The target is an acidobacterial PadR-family transcriptional regulator.

Target sequence: MAETEWTSQLRRGVLELCVLRILRDKPNYGYEIVTALAEFGPLSAGENTVYPLLRRLKTERYLEGYAVESPTGPPRQYFRLSARGRQHLTDLQTEWTEMARAVERCLGKGAKND

Starting antibody Fv, numbered sequentially along each chain: VH: DVQLQESGPSLVKPSQTLSLTCSVTGDSITRDFWSWIRKFPGNRLEYMGFVLDDGSAKYNPSLKSRISITRDTSKNQYYLDLNSVTTEDTATYYCANFTLEYWGQGTLVTVSA VL: DIVLTQSPATLSVTPGNSVSLSCRASQSVRDELHWYQQKSHESPRLLIKYASTLLSGIPSRFSGSGSGTDFTLSINSVETEDFGMYFCQQDLSLPYTFGGGTKLEIK

Predicted starting complex, target first:
Amino acid sequence: MAETEWTSQLRRGVLELCVLRILRDKPNYGYEIVTALAEFGPLSAGENTVYPLLRRLKTERYLEGYAVESPTGPPRQYFRLSARGRQHLTDLQTEWTEMARAVERCLGKGAKND
Amino acid sequence: DVQLQESGPSLVKPSQTLSLTCSVTGDSITRDFWSWIRKFPGNRLEYMGFVLDDGSAKYNPSLKSRISITRDTSKNQYYLDLNSVTTEDTATYYCANFTLEYWGQGTLVTVSA
Amino acid sequence: DIVLTQSPATLSVTPGNSVSLSCRASQSVRDELHWYQQKSHESPRLLIKYASTLLSGIPSRFSGSGSGTDFTLSINSVETEDFGMYFCQQDLSLPYTFGGGTKLEIK
């Protein structure tokens, strides 16, 4: 079945967190980030979603960009986390953990039936 | 090849302000956040605070009434000011980048009458 | 404040043997736990970031594991250059804190 609007909205809400987390491991360029997200199933997002997100994060100074020469084509635009981006990732992980725990409590997981 | 070097007095009298400079070479200080850490006699390390890339700072709450961390981007330097020192502030002071990957060599500051 | 408790305080080892150093946090720090080595008269040296990621240039005999509150630094086949102090450090929340250290010394 086609993806629901609910699932699309949910992915849009968390994709920033996931892209920042991928970049914590190493600097990366847009195509490779798209490929990495595809390995997580529901987090899969195309270039039309990922590249504008990367540009916004760079504009907000969470990322730094630089060009790297490619032997087979035009230079690739790489991104790395700035110090501000690392702090932002830490904050987003905390917010996600708290939100996820709250949703589980609301659904009755881990809570006593009282 | 980022390098950091602390400078300032090695002896400060009680109630005075301890002022240190960190000189950074090999990168612009606008590209990172920059930290001060101190090591007391007995090998206890304390994180003091950091200055952000916009010039604002965040501090260890235990020091927040006495500490100021500032920077001068034209000199590629950042600074520690610690007010109203006592002998308990005697320590080796280090500057470092935010992720504590690059450290200065440290400077011993003794607070003594 | 998040307290990091390192054990043992001192660990004596014959070169060639393997050791493990413990760091326990008073509350979860997720993977925001980093390990440093400090030799006499030197500045601290970052060895491992995010609990288990070895920095470039650090010998592969060093490794880290753990998450949440319980972390371990392991050194396989200790060499004479490995003796010194080892500190864990968390940067999840202010104040960022260090453990009290483990001294690794020759037996």

All structures and binding effects described here are computed, not measured.

The first mutant combines heavy-chain D53→Y with light-chain D31→R and Y50→E, and in silico it looks like a large downgrade. In the starting design, heavy-chain D53 (CDR-H2) forms salt bridges with target R61 and R84. Light-chain D31 (CDR-L1) pairs with target R24, and light-chain Y50 (CDR-L2) rests against that same arginine. The mutant has no reliable predicted placement on the target. Removing acids that face arginines, and making one of them positive, is a plausible cause, though the three substitutions can't be judged separately. The starting design stays.

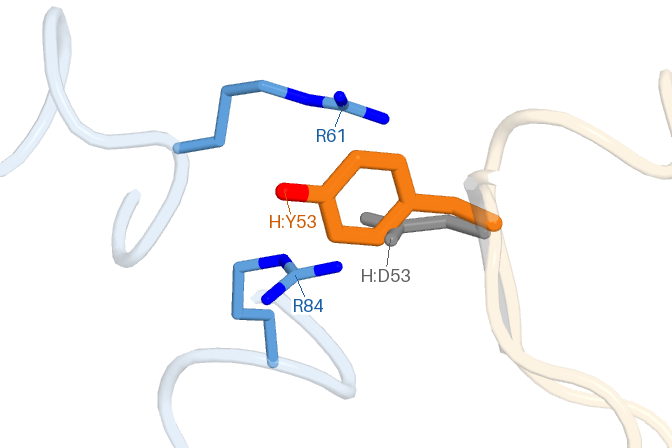
Heavy-chain D53→Y near target R61 and R84, with the mutant laid onto the earlier pose, the old side chain in gray, the new one in orange and target residues in blue. Throughout, dashed lines are the polar contacts of just the one model drawn; the discussion ignores those that don't recur across predictions.

The heavy-chain L52→K mutant, built from the starting design, is predicted to be the stronger binder. The leucine, in CDR-H2, has no consistent contact with the target, and the lysine only grazes target Q87. Elsewhere, heavy-chain F98 settles against target A83, while the salt bridge from heavy-chain D54 to target R84 and the hydrogen bond from light-chain Y96 to target Q87 disappear. That exchange doesn't clearly explain the gain. K52 is carried forward.

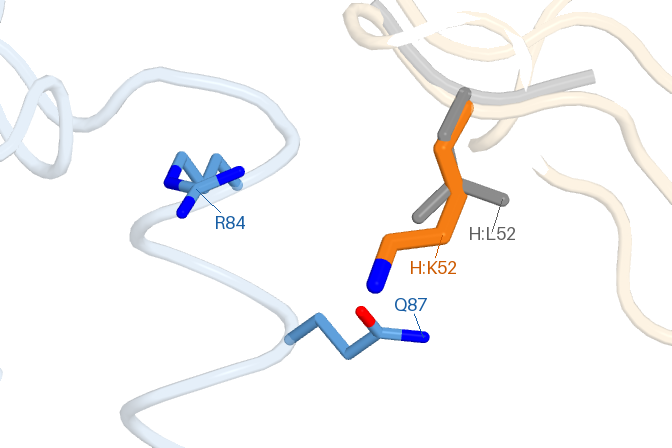
Heavy-chain L52→K, with target R84 and Q87.

With heavy-chain D53→E plus light-chain E32→D and D91→E, predicted binding worsens relative to the best design so far. Each substitution keeps the charge and changes the reach. Heavy-chain E53 only brushes target R61 and R84, where the aspartate had a salt bridge to R84. In CDR-L1, the shorter D32 loses the hydrogen bond to target T90. In CDR-L3, E91 reaches target R86 for a salt bridge that D91 didn't make, and light-chain H34 and Y50 also pick up that arginine. The losses seem to outweigh the gains, and the set is dropped.

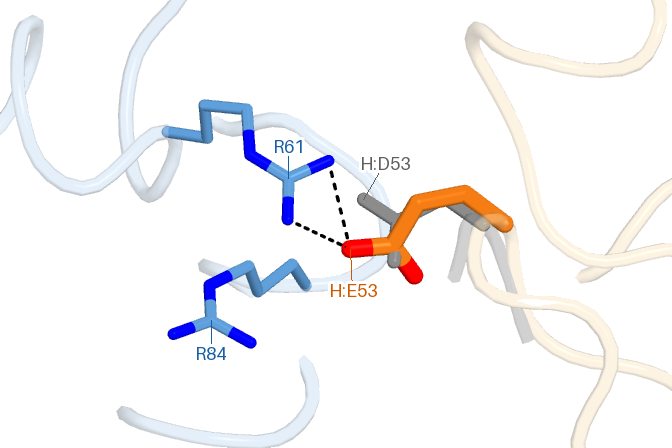
Heavy-chain D53→E, with target R61 and R84.

Here's what light-chain R30→D does to this binder: it sharply lowers predicted affinity. R30, in CDR-L1, lies against target Q93 and hydrogen-bonds to T94 on the same helix. With aspartate there, no dependable binding arrangement emerges. A short acid probably can't replace arginine's reach or its hydrogen-bond donors, so R30 stays.

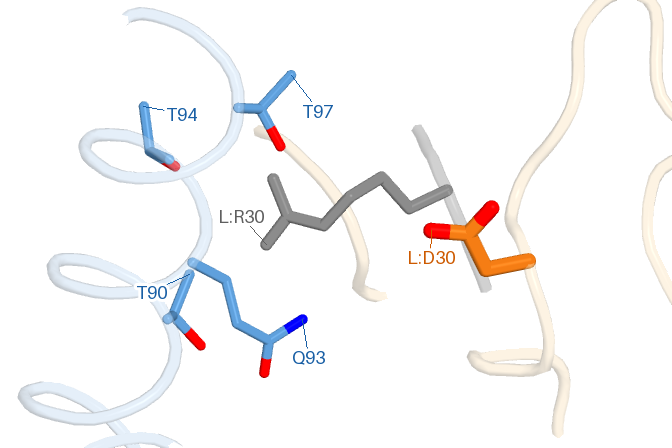
Light-chain R30→D, with target T90, Q93, T94 and T97.

Checked in silico, heavy-chain F33→W with light-chain V29→I and D91→E looks like a wash. The tryptophan, in CDR-H1, covers target A83, R84 and Q87, as the phenylalanine does. Light-chain position 29, in CDR-L1, makes no lasting contact either way. Light-chain E91 again pairs with target R86, light-chain Y50 leans on that arginine, and light-chain Y96 regains its hydrogen bond to target Q87. Heavy-chain D53 loses its salt bridge to target R84, which may offset those gains. The best design so far is unchanged.

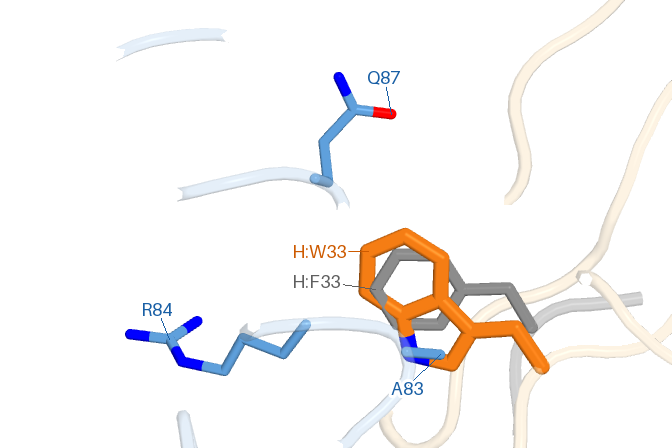
Heavy-chain F33→W, with target A83, R84 and Q87.

The next mutant adds heavy-chain F33→W and light-chain E32→D and D91→E to the best design so far, and is modelled as the stronger binder. Heavy-chain W33 keeps the packing against target A83, R84 and Q87. Light-chain D32 gives up the hydrogen bond to target T90 and only skims T90 and R24. Light-chain E91 both lies against target R86 and forms a salt bridge with it, and light-chain Y50 packs there too. Heavy-chain D53 again lets go of target R84.

This differs from the previous mutant only in having light-chain E32→D instead of V29→I, yet E32→D also appears in a set that fared worse. The benefit therefore seems to depend on the combination, and all three substitutions are carried forward.

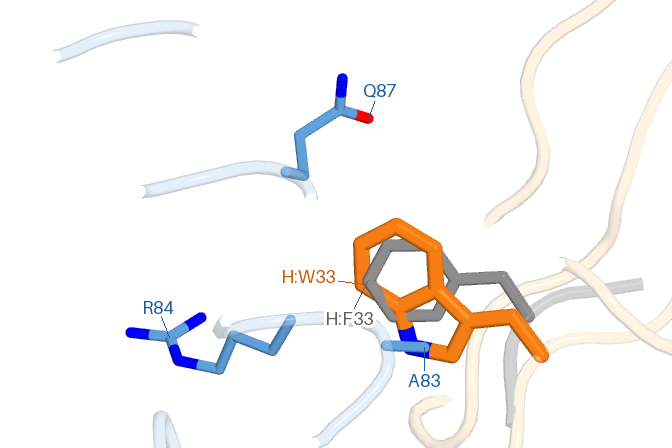
Heavy-chain F33→W in this combination, with target A83, R84 and Q87.

For heavy-chain T99→A, computed binding improves. This CDR-H3 residue sits against target R86 before and after, so the contacts don't show why. One possibility is that losing threonine's branch leaves more room for the arginine, which the light chain also engages. A99 is kept.

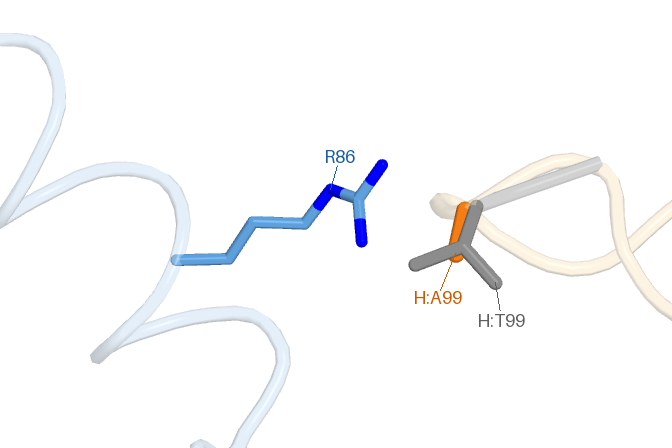
Heavy-chain T99→A, with target R86.

Here's what heavy-chain R31→H with light-chain Y50→F and E91→P does: it greatly lowers expected affinity. Heavy-chain R31, in CDR-H1, forms a salt bridge with target E64, although it sits near the like charge of target R80. The mutant docks differently, with the histidine against target R61. Light-chain F50 still touches target R86 but lacks the tyrosine's hydrogen bond to it and its packing against R24. Light-chain P91 has no stable contact in place of the salt bridge to R86. Any of these lost polar interactions could contribute, and none of the substitutions is kept.

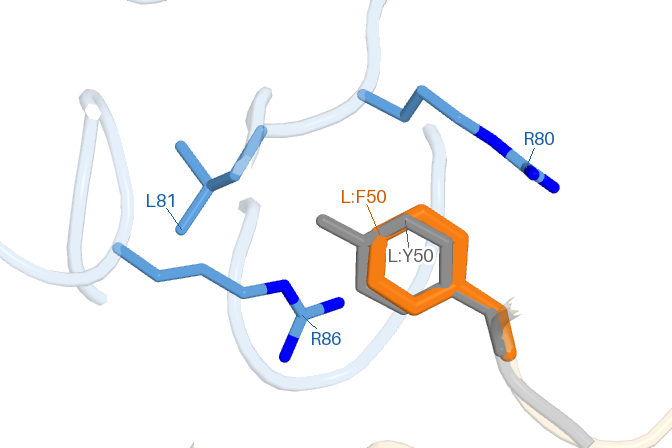
Light-chain Y50→F near target R80, L81 and R86, with the old binder laid onto the new pose.

On its own, light-chain Y50→S looks like a major downgrade in silico. The tyrosine lies against target R24 and R86 and hydrogen-bonds to R86, whereas serine hardly reaches R86 and the binder takes a different orientation. Aromatic rings make good surfaces for arginine side chains, and a hydroxyl without the ring is apparently not enough. Y50 stays.

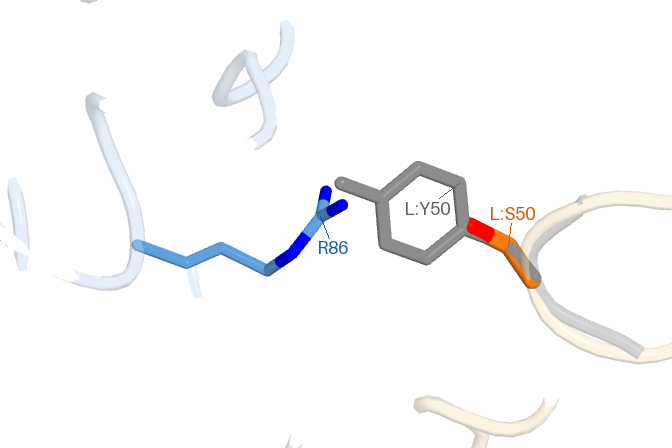
Light-chain Y50→S near target R86, with the old binder laid onto the new pose.

Built from the best design so far, the light-chain R30→W mutant is predicted to be a far weaker binder. The arginine runs along target Q93 and hydrogen-bonds to T94 and the backbone of T90. The tryptophan ends up against target R24 in a different binding mode. Bulk evidently doesn't substitute for a flexible chain tipped with hydrogen-bond donors, and the mutant is dropped.

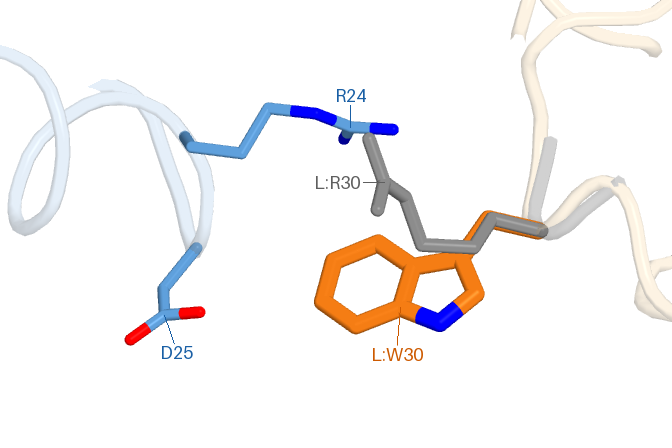
Light-chain R30→W near target R24 and D25, with the old binder laid onto the new pose.

With light-chain R30→S, modelled binding worsens greatly. The arginine's contacts with target T90, Q93 and T94 are gone, the binder sits differently, and the serine makes only glancing contact with target R24. Acidic, aromatic and small polar replacements all fare badly, which suggests that the common problem is losing arginine's hold on this helix. R30 is retained.

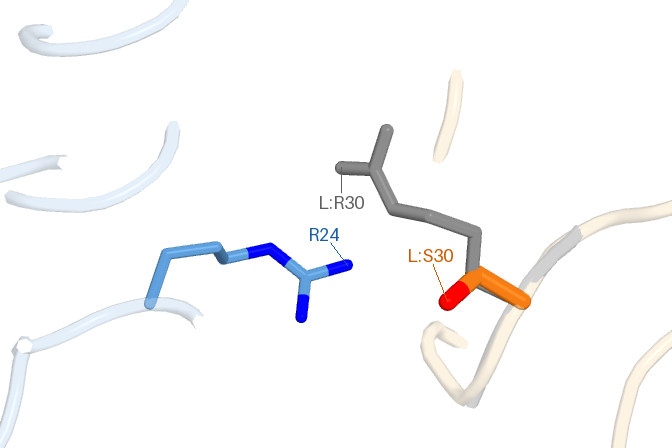
Light-chain R30→S near target R24, with the old binder laid onto the new pose.

Here's what light-chain Y50→L does to the binder: it lowers predicted affinity by a large margin. Leucine still rests on target R86, but the hydrogen bond and the contact with target R24 are lost. The binder shifts, bringing heavy-chain F50 against target Q87 and heavy-chain R31 against the similarly charged target R61. Heavy-chain W33 loses target A83, heavy-chain F98 loses target R86, and heavy-chain D53 loses its salt bridge to target R61. Taken with the serine result, this suggests the position needs tyrosine's combination of a flat surface and a polar tip. The leucine is not kept.

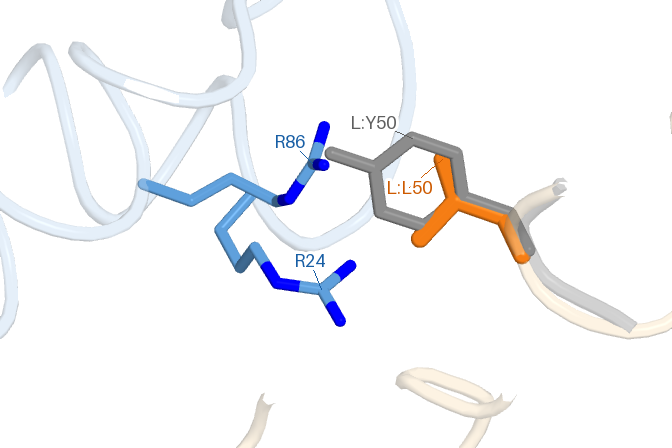
Light-chain Y50→L near target R24 and R86, with the old binder laid onto the new pose.

Checked in silico, light-chain E91→Y looks like a steep downgrade. The glutamate's salt bridge to target R86 gives way to tyrosine packing against target A83, with the binder docked another way. This single substitution supports the idea that the charge pair helps position the binder, and E91 stays.

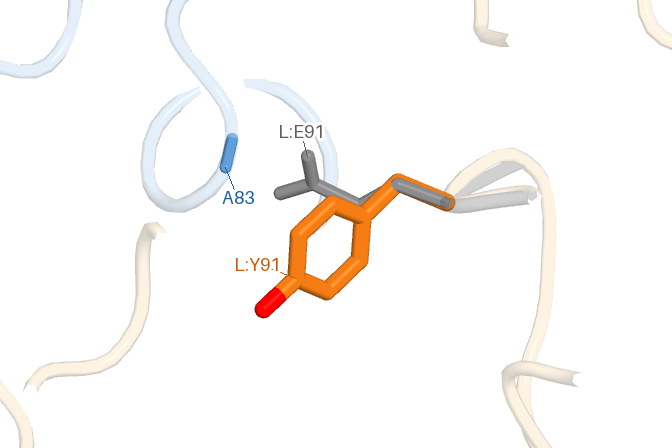
Light-chain E91→Y near target A83, with the old binder laid onto the new pose.

The light-chain D31→N mutant, made from the best design so far, is computed to be much the weaker binder. D31 forms salt bridges with target R21 and R24, while the asparagine only brushes target R86 in a rearranged complex. Since the two side chains are nearly the same size and shape, the negative charge is probably what matters. D31 is retained.

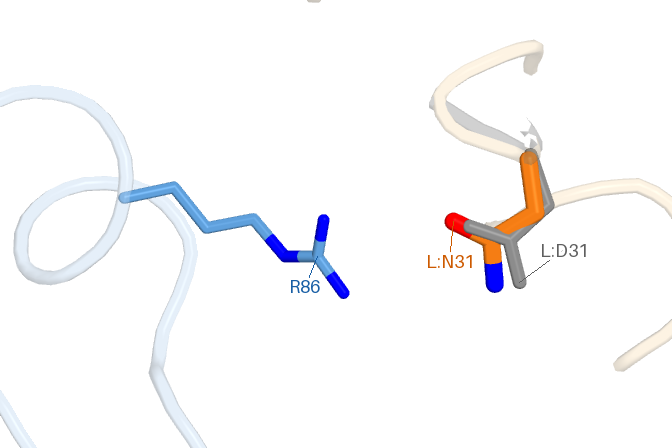
Light-chain D31→N near target R86, with the old binder laid onto the new pose.

For light-chain Y96→L, predicted binding worsens. The tyrosine, in CDR-L3, hydrogen-bonds to target Q87, and the leucine makes no persistent contact. Leucine is shorter and has no hydroxyl, which likely accounts for the loss, so Y96 stays.

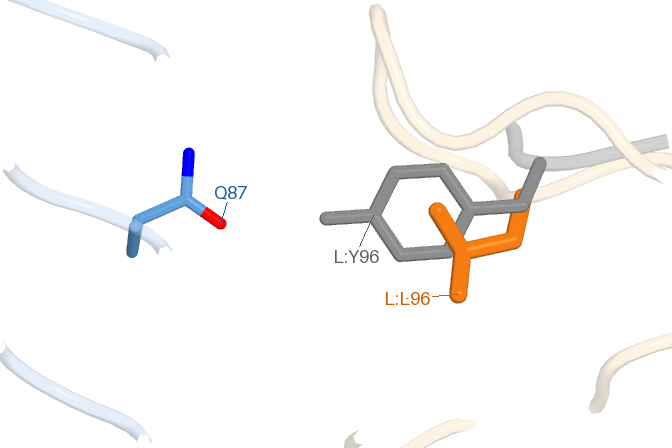
Light-chain Y96→L, with target Q87.

The best design overall carries heavy-chain F33→W, L52→K and T99→A with light-chain E32→D and D91→E. It is predicted to bind far better than the starting design, and its interface is modelled with confidence.

Final sequence: VH: DVQLQESGPSLVKPSQTLSLTCSVTGDSITRDWWSWIRKFPGNRLEYMGFVKDDGSAKYNPSLKSRISITRDTSKNQYYLDLNSVTTEDTATYYCANFALEYWGQGTLVTVSA VL: DIVLTQSPATLSVTPGNSVSLSCRASQSVRDDLHWYQQKSHESPRLLIKYASTLLSGIPSRFSGSGSGTDFTLSINSVETEDFGMYFCQQELSLPYTFGGGTKLEIK

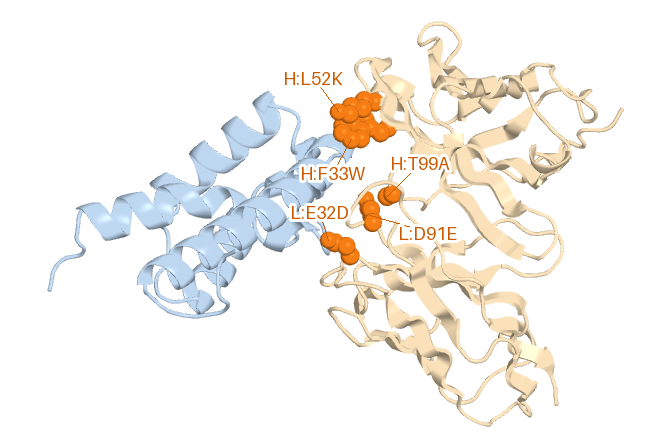
The whole final complex, with the target in pale blue, the binder in pale orange and the side chains that differ from the start as orange spheres.

The predictions favor a binder that meets this target's arginine-rich, mostly helical surface with well-placed acids and aromatics. Around target R86, that means a glutamate at light-chain 91, a tyrosine at light-chain 50 that also covers target R24, and heavy-chain F98 beside a small residue at 99. Light-chain D31 supplies negative charge for target R21 and R24, and heavy-chain D53 does so for target R61. An aromatic at heavy-chain 33 covers target A83, R84 and Q87, while light-chain Y96 offers Q87 a hydrogen bond.

Positive side chains have their place too. Arginine is strongly favored at light-chain 30, along target T90, Q93 and T94. Heavy-chain R31 pairs with target E64, and light-chain framework K49 hydrogen-bonds to the backbone of target D25, though neither is tested alone. Lysine is preferred to leucine at heavy-chain 52 for reasons the contacts leave open.

The predictions argue against neutralizing light-chain D31 or E91, replacing light-chain R30, or trading light-chain Y50 or Y96 for smaller, nonaromatic residues. Even swaps between aspartate and glutamate deserve checking in combination, because a small change in reach can make or break a modelled contact.